A surface that mixes exposed hydrocarbon with polar groups asks two things of a binder: it must cover the greasy side chains closely, and it must avoid burying polar atoms without a partner. The site considered here, on a DUF1569 domain-containing protein from Acidobacteriota, set helices rich in leucine and isoleucine beside several histidines and loops bearing aromatic rings. The binder was a 126-residue nanobody. All structures and binding effects described were model predictions, and experiments might tell a different story.

Target sequence: MKSLFNPADRESLSHRLAALEPDAQRQWGKMDPAQMLKHCSIALGDLLGDRSVKQAFLGKLITPLIRGQIFGEKPFRRNSPTDPIYVVSDLQDFEAERTRLATLIDRVVQRGAAKTEGRVHPFFGRLSGDQWGRLIYKHFDHHLRQFGV

Starting nanobody: QVQLVESGGGLVQAGGSLRLSCAVSGRTSSNLAVGWFRQAPGKEREFVAGILWRGDNTYVADSAKGRFTISRDNAKNSVYLQMDSLKPEDTALYYCAAAEFDVASPLGGGKPISYWGQGTQVTVSS

Folding the sequences together gives this model.
Amino acid sequence: MKSLFNPADRESLSHRLAALEPDAQRQWGKMDPAQMLKHCSIALGDLLGDRSVKQAFLGKLITPLIRGQIFGEKPFRRNSPTDPIYVVSDLQDFEAERTRLATLIDRVVQRGAAKTEGRVHPFFGRLSGDQWGRLIYKHFDHHLRQFGV
Amino acid sequence: QVQLVESGGGLVQAGGSLRLSCAVSGRTSSNLAVGWFRQAPGKEREFVAGILWRGDNTYVADSAKGRFTISRDNAKNSVYLQMDSLKPEDTALYYCAAAEFDVASPLGGGKPISYWGQGTQVTVSS
């Protein structure tokens, strides 16, 4: 099972991120590469924040229905809809966003699974550090594949 | 936009049965969950049952397990809650709810796009 907290898996994601071109052709979705990088940074920023997070009420509907898909080995489905509040549709600076995301990844890795343990996901509730590492990896893998890297 | 219209509520004797319907209309994505929540007077709204709009996955809350069944009829664009062996404690306003979710972005997407019906009253008399 791949995880951001596995050094080899993290290195693979970093190499793929470095290979991303600002004009890479998207395989699905509406974001360009810079917008995708910003989207991923927003997601990691929420994880790194100090604020208390409670599971969203509709997470109680969704989580039991899809737990196997989220934490299993299968990649995420292409063309899944994105919550409008996380859609990045304005112009972004590609190099600035690539640097920002790399910095956020480093911060999450430095904290490690132990310091991520028990943090609350807004849909899935409290997750283990191992579940977080797998979820983060799958999220990045999905968006990197979105652009052929 | 997804729109949800509930029907089938009413007054029923304890031990009886009732079937709630939720008509689902509008543009739906393949990643839609549809389900039922209920709210009794003076209590918090609680999850009852859910089903994926595409696929076979269902889930029923412990308080209703064995008594309630959720199902879907895609030809009629409807989700049903079959409620059997009703108890006075099942008295509540029942809401159909739907959530579009991004399986790939549960970390980054945070909250799903959600839709709620207006509610249908179920009253179970002793």

Residues were numbered sequentially along each chain, not by an antibody scheme. At the outset, the nanobody's framework residues Phe37, Arg45, Phe47 and Trp116 lay against the target's Phe57, Leu58 and Leu61. CDR2 met target Pro64, Leu65 and Ile66, while the long CDR3 reached the target's histidines and its Phe76, Phe123 and Phe124.

The first mutant combined Pro106→Val and Ser114→Ile in CDR3, and was predicted to boost binding greatly. Proline had touched target Phe76, Phe124 and Leu135 and made a backbone hydrogen bond to His121; valine instead rested on Phe123 and Phe124. Isoleucine kept serine's contact with target Leu58 but offered it more hydrocarbon. The pose shifted, bringing binder Leu107 against target Phe76 and Phe124 and giving the backbone of binder Ala104 a hydrogen bond to target His39, while binder Asn31 lost its bond to target Ser80. This comparison could not divide the credit between the changes, and the double mutant became the current lead.

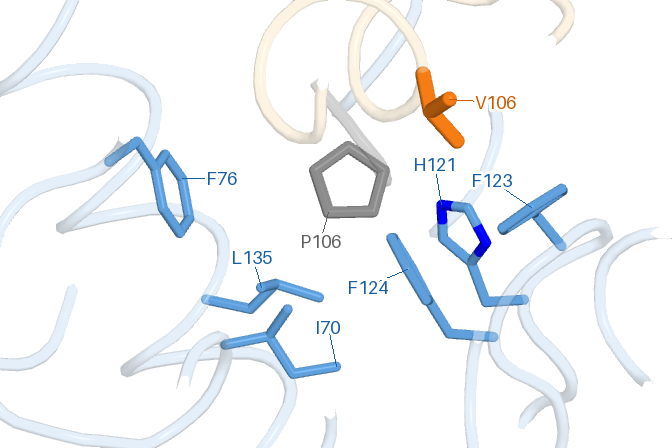
Pro106→Val near target Phe76, His121, Phe123 and Phe124, with the old side chain in gray, the new one in orange and target residues in blue. Each close-up shows one of several predicted models, with close polar atoms joined by dashes; the discussion ignores those that don't recur across predictions.

Ala104→Ile, also in CDR3, was predicted to be beneficial. Alanine had touched target His142 and formed backbone hydrogen bonds to His39 and His139. Isoleucine lost the His139 bond but kept the other interactions and reached target Phe76 and Tyr86, suggesting that it filled space among the rings that a methyl group had left open. The change was carried forward.

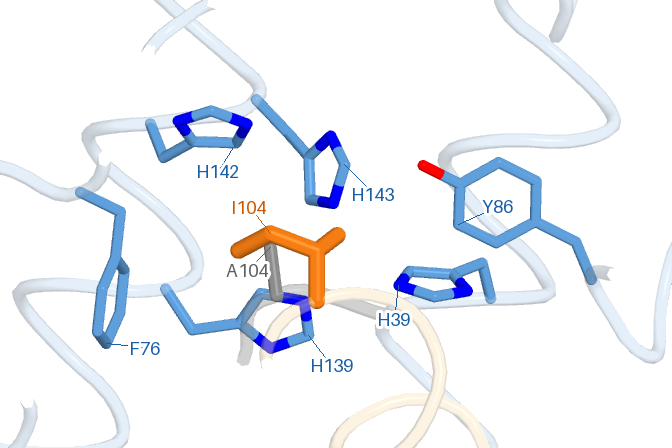
Ala104→Ile among target His39, Phe76, Tyr86 and His142.

Pairing Phe101→Met with Pro112→Asp in CDR3 was predicted to diminish binding sharply. Methionine preserved the contacts with target Ile62 and Ile66, but aspartate held none of proline's with Leu58, Ile62 and Phe123. The pose moved, and binder Ile104 lost its bond to target His39. A new salt bridge from binder Glu44 to target Lys54 evidently did not compensate. A charge beside a nonpolar patch was a plausible cause, though neither change was tested alone.

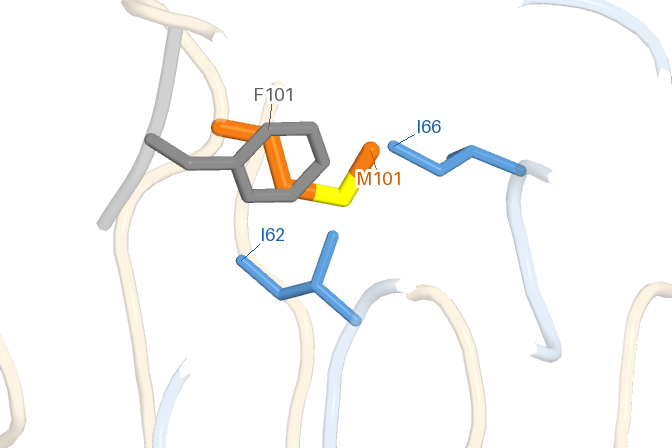
Phe101→Met beside target Ile62 and Ile66, with the old binder laid onto the new pose.

For Ile113→Asp in CDR3, the predicted effect was deleterious. Isoleucine had no steady contact with the target, and aspartate only grazed its Leu58. Yet binder Ile104 and Ser105 lost their hydrogen bonds to target His39 and the Ile85 backbone, respectively, so Ile113 may have helped to shape the loop from behind.

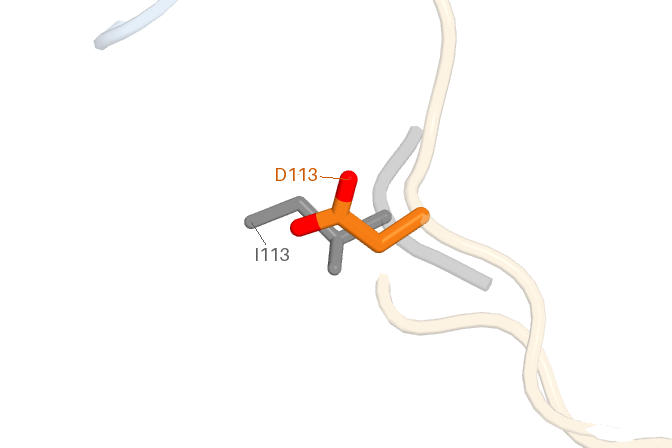
Ile113→Asp, with no target residue near enough to be drawn.

A mutant carrying Ile51→Gln in CDR2 and Phe101→Arg in CDR3 was predicted to be strongly deleterious. Ile51 had only brushed target Leu65, whereas Phe101 had covered Ile62 and Ile66. The model could not place the mutant with confidence. Arginine would be a poor match for those two isoleucines, but glutamine might equally have disturbed the nanobody itself.

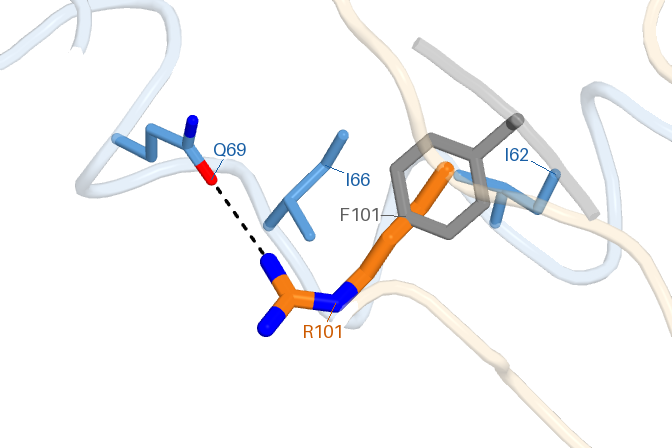
Phe101→Arg near target Ile62, Ile66 and Gln69.

Ser105→Arg in CDR3 was predicted to be neutral. Like serine, arginine hydrogen-bonded to the backbone of target Ile85 and leaned on Tyr86. Its extra length and charge found no new partner, and the current lead kept serine.

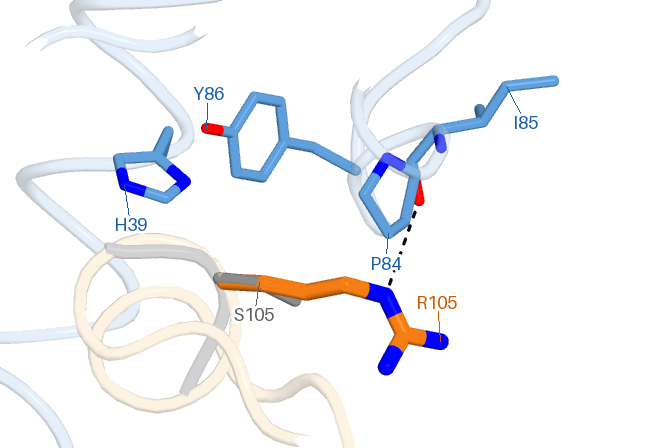
Ser105→Arg beside target Ile85 and Tyr86.

With Ile104→Gly, predicted binding fell steeply. No reliable pose emerged to replace the one in which isoleucine met target Phe76, Tyr86 and His142 and bonded through its backbone to His39. Glycine presumably both emptied the space among the rings and loosened CDR3.

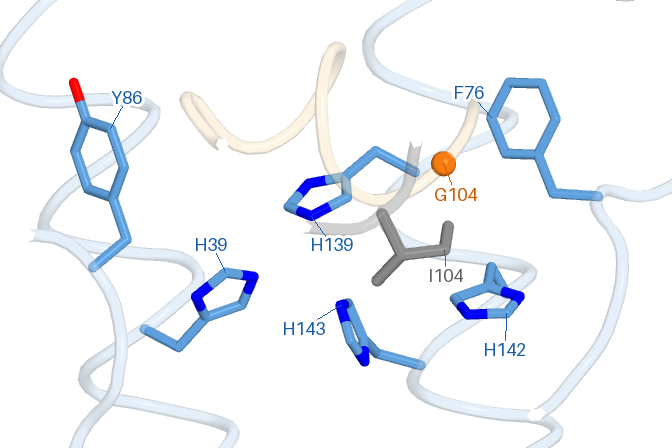
Ile104→Gly among target His39, Phe76, Tyr86 and His142.

Two CDR1 changes, Ser30→Ala and Ala33→Asn, were together predicted to diminish binding severely. Ser30 had been at the fringe of target Pro81, while Ala33 sat against Leu61. The mutant's placement was uncertain. A larger, polar amide crowding that leucine offered one explanation, although the effects of the two changes could not be separated.

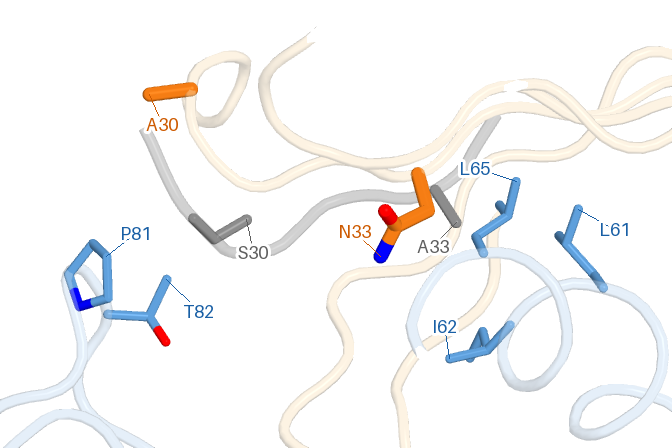
Ala33→Asn and Ser30→Ala near target Leu61 and Pro81, with the mutant laid onto the earlier design's pose.

Gly109→Ser in CDR3 was predicted to be highly deleterious. Glycine had made only glancing contact with target Ile42 and Val87, and the mutant yielded no trustworthy pose. Such slight contacts did not explain the loss; the loop may have needed a backbone conformation, or a clearance, that only glycine allowed.

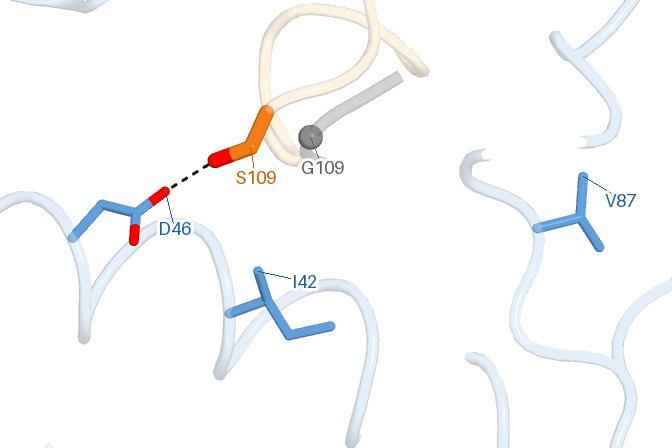
Gly109→Ser near target Ile42, Asp46 and Val87.

Ser105→Lys left predicted binding essentially unchanged. Lysine made no steady contact, giving up serine's hydrogen bond to target Ile85 and its contact with Tyr86. Those interactions therefore seemed to contribute little on balance, and the change was not kept.

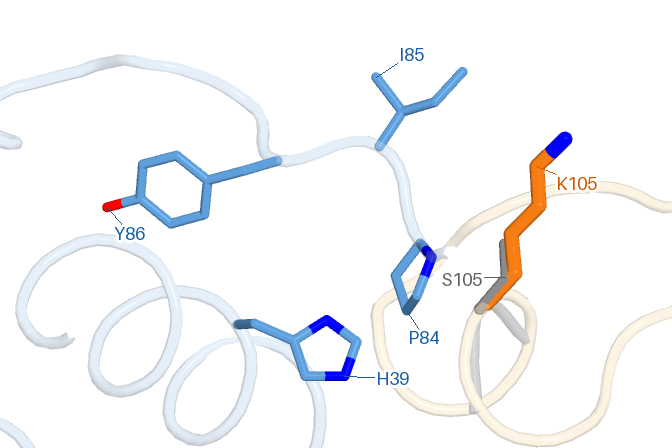
Ser105→Lys near target Ile85 and Tyr86.

The combination of Ala33→Gly in CDR1 and Tyr59→His in CDR2 was predicted to be neutral. Glycine only skimmed target Leu61 and Ile62, where alanine had pressed on Leu61, and histidine took over tyrosine's contact with target Pro64. Binder Pro112 also slipped off target Ile62. Smaller residues appeared tolerable at these two positions, at least together, and the current lead stood.

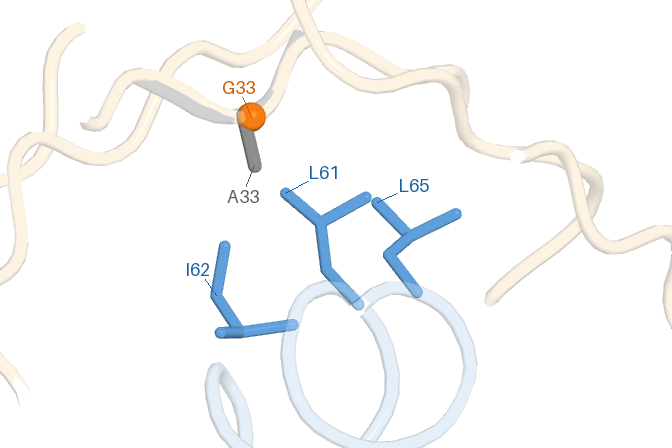
Ala33→Gly beside target Leu61, Ile62 and Leu65.

Ala99→Gly, near the start of CDR3, was predicted to be strongly beneficial. Alanine had packed against target Ile62, whereas glycine scarcely touched Leu58 and Ile62. Around it, binder Ala33 gained contact with target Ile62, binder Phe37 with target Lys60, and binder Ile114 with target Phe57, although binder Asn57 and Pro112 lost packing against target Leu65 and Ile62, respectively. Removing the methyl group may have let the target's helix settle better against the nanobody. This mutant became the current lead.

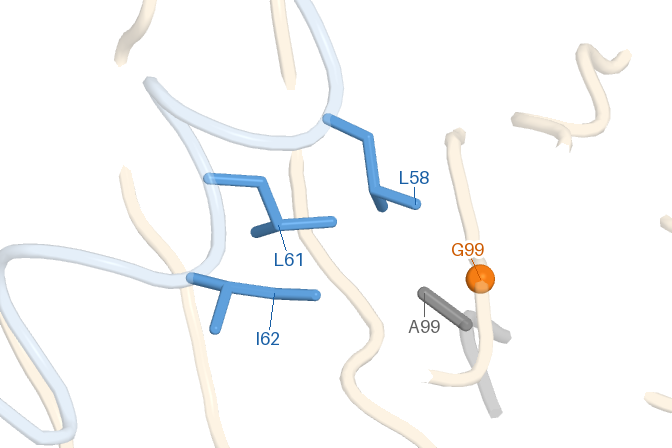
Ala99→Gly facing target Leu58, Leu61 and Ile62.

Ile104→Gln was predicted to diminish binding substantially. Glutamine stayed against target His142 and added a hydrogen bond to His143, but surrendered the Phe76 contact and the backbone bond to His39. Binder Phe101 gained contacts with target Ile70, Phe123 and Phe124, to no net advantage. Taken with alanine and glycine, this suggested that position 104 needed bulk of a nonpolar kind.

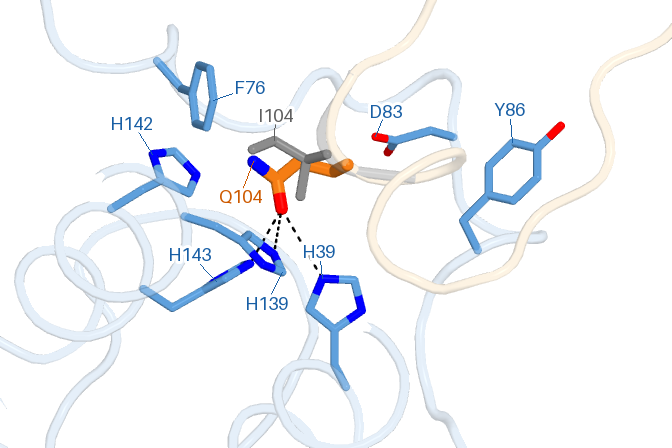
Ile104→Gln among target His39, Phe76, His142 and His143.

The prediction for Pro112→Asn was deleterious. Asparagine touched target Leu58 and Phe123 just as proline had, and binder Val103 gained a contact with target Ile70, so the contacts alone did not account for the result. As with aspartate earlier, a polar group on a greasy surface, or the loss of proline's rigidity, could have been responsible.

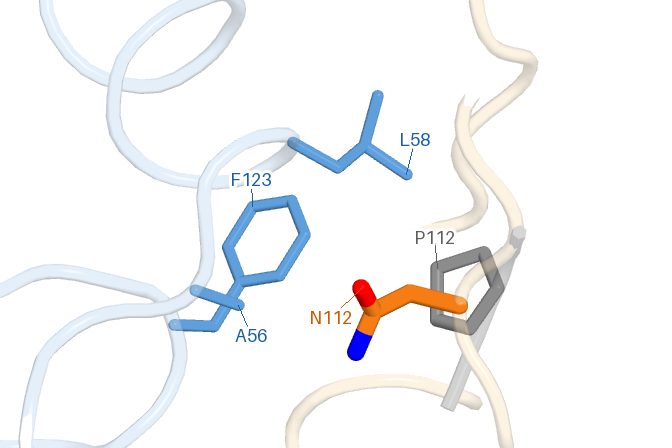
Pro112→Asn beside target Leu58 and Phe123.

The reversion Val106→Pro was predicted to be markedly deleterious. Proline still lay on target Phe123 and Phe124, as valine had, but binder Ile104 lost its backbone bond to target His39. The ring's constraint probably distorted this stretch of CDR3. The result showed that valine mattered in its own right in the current lead, leaving the contribution of Ile114 unresolved.

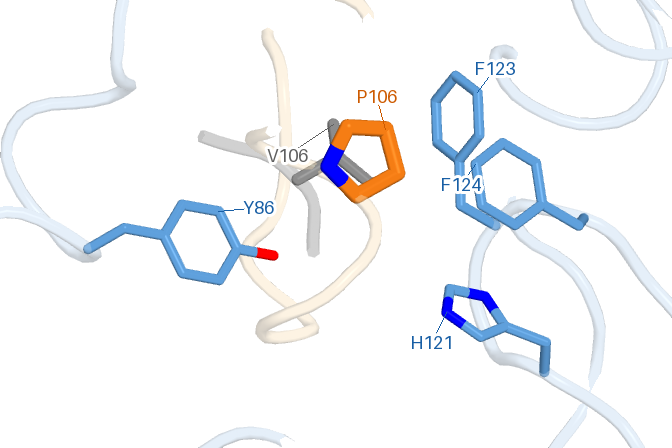
Val106→Pro next to target His121, Phe123 and Phe124.

Val106→Leu was predicted to diminish binding greatly. Leucine met the same two target phenylalanines and binder Pro112 regained target Ile62, but the three contacts that had arrived with Gly99 all disappeared. The longer side chain may have propped the surfaces apart. Since neither leucine nor proline could substitute, valine's compact, β-branched shape seemed to count for more than hydrophobicity alone.

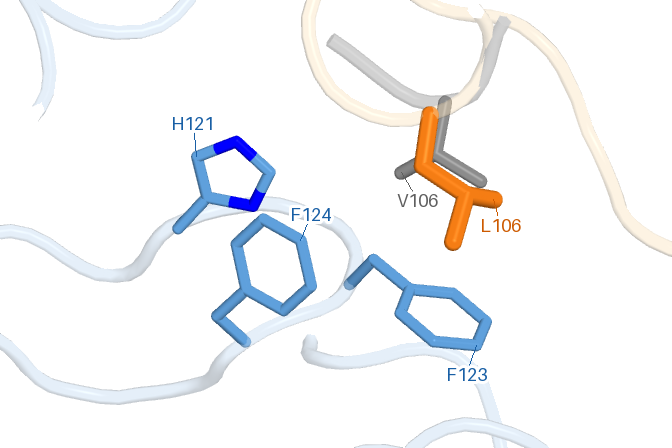
Val106→Leu next to target His121, Phe123 and Phe124.

The best design overall carried Ala99→Gly, Ala104→Ile, Pro106→Val and Ser114→Ile. It had a confidently modelled interface and was predicted to bind far better than the starting nanobody.

Final nanobody: QVQLVESGGGLVQAGGSLRLSCAVSGRTSSNLAVGWFRQAPGKEREFVAGILWRGDNTYVADSAKGRFTISRDNAKNSVYLQMDSLKPEDTALYYCAAGEFDVISVLGGGKPIIYWGQGTQVTVSS

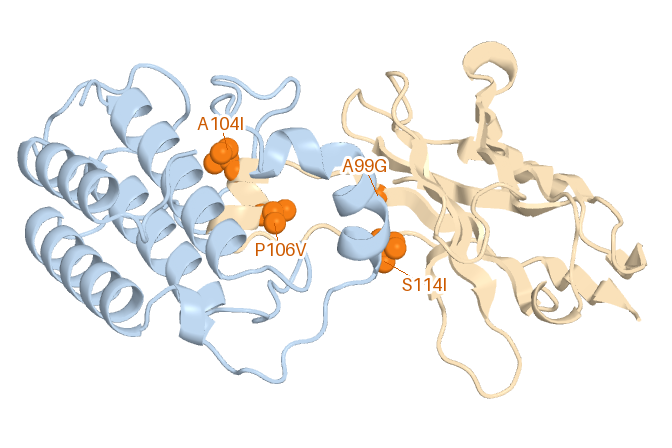
The whole final complex, with the target in pale blue, the binder in pale orange and the side chains that differ from the start as orange spheres.

The predictions favored a binder that covered this target with closely fitted nonpolar side chains. In CDR3, that meant isoleucine at 104 against target Phe76 and His142, with its backbone bonded to His39; valine at 106 on target Phe123 and Phe124; and proline at 112 on target Leu58 and Phe123. Binder Phe101, Leu107, Ile114 and the framework aromatics completed the cover, though their individual worth was not isolated. Glycine was preferred at binder positions 99 and 109, and Ile113 was best retained despite making no steady contact, while position 105 tolerated long basic residues without gain. The predictions argued against polar replacements at 104, 112 and 113, too small a side chain at 104, and proline or extra length at 106. Less certainly, because they were tested only in pairs, they also disfavored arginine at 101 and asparagine at 33.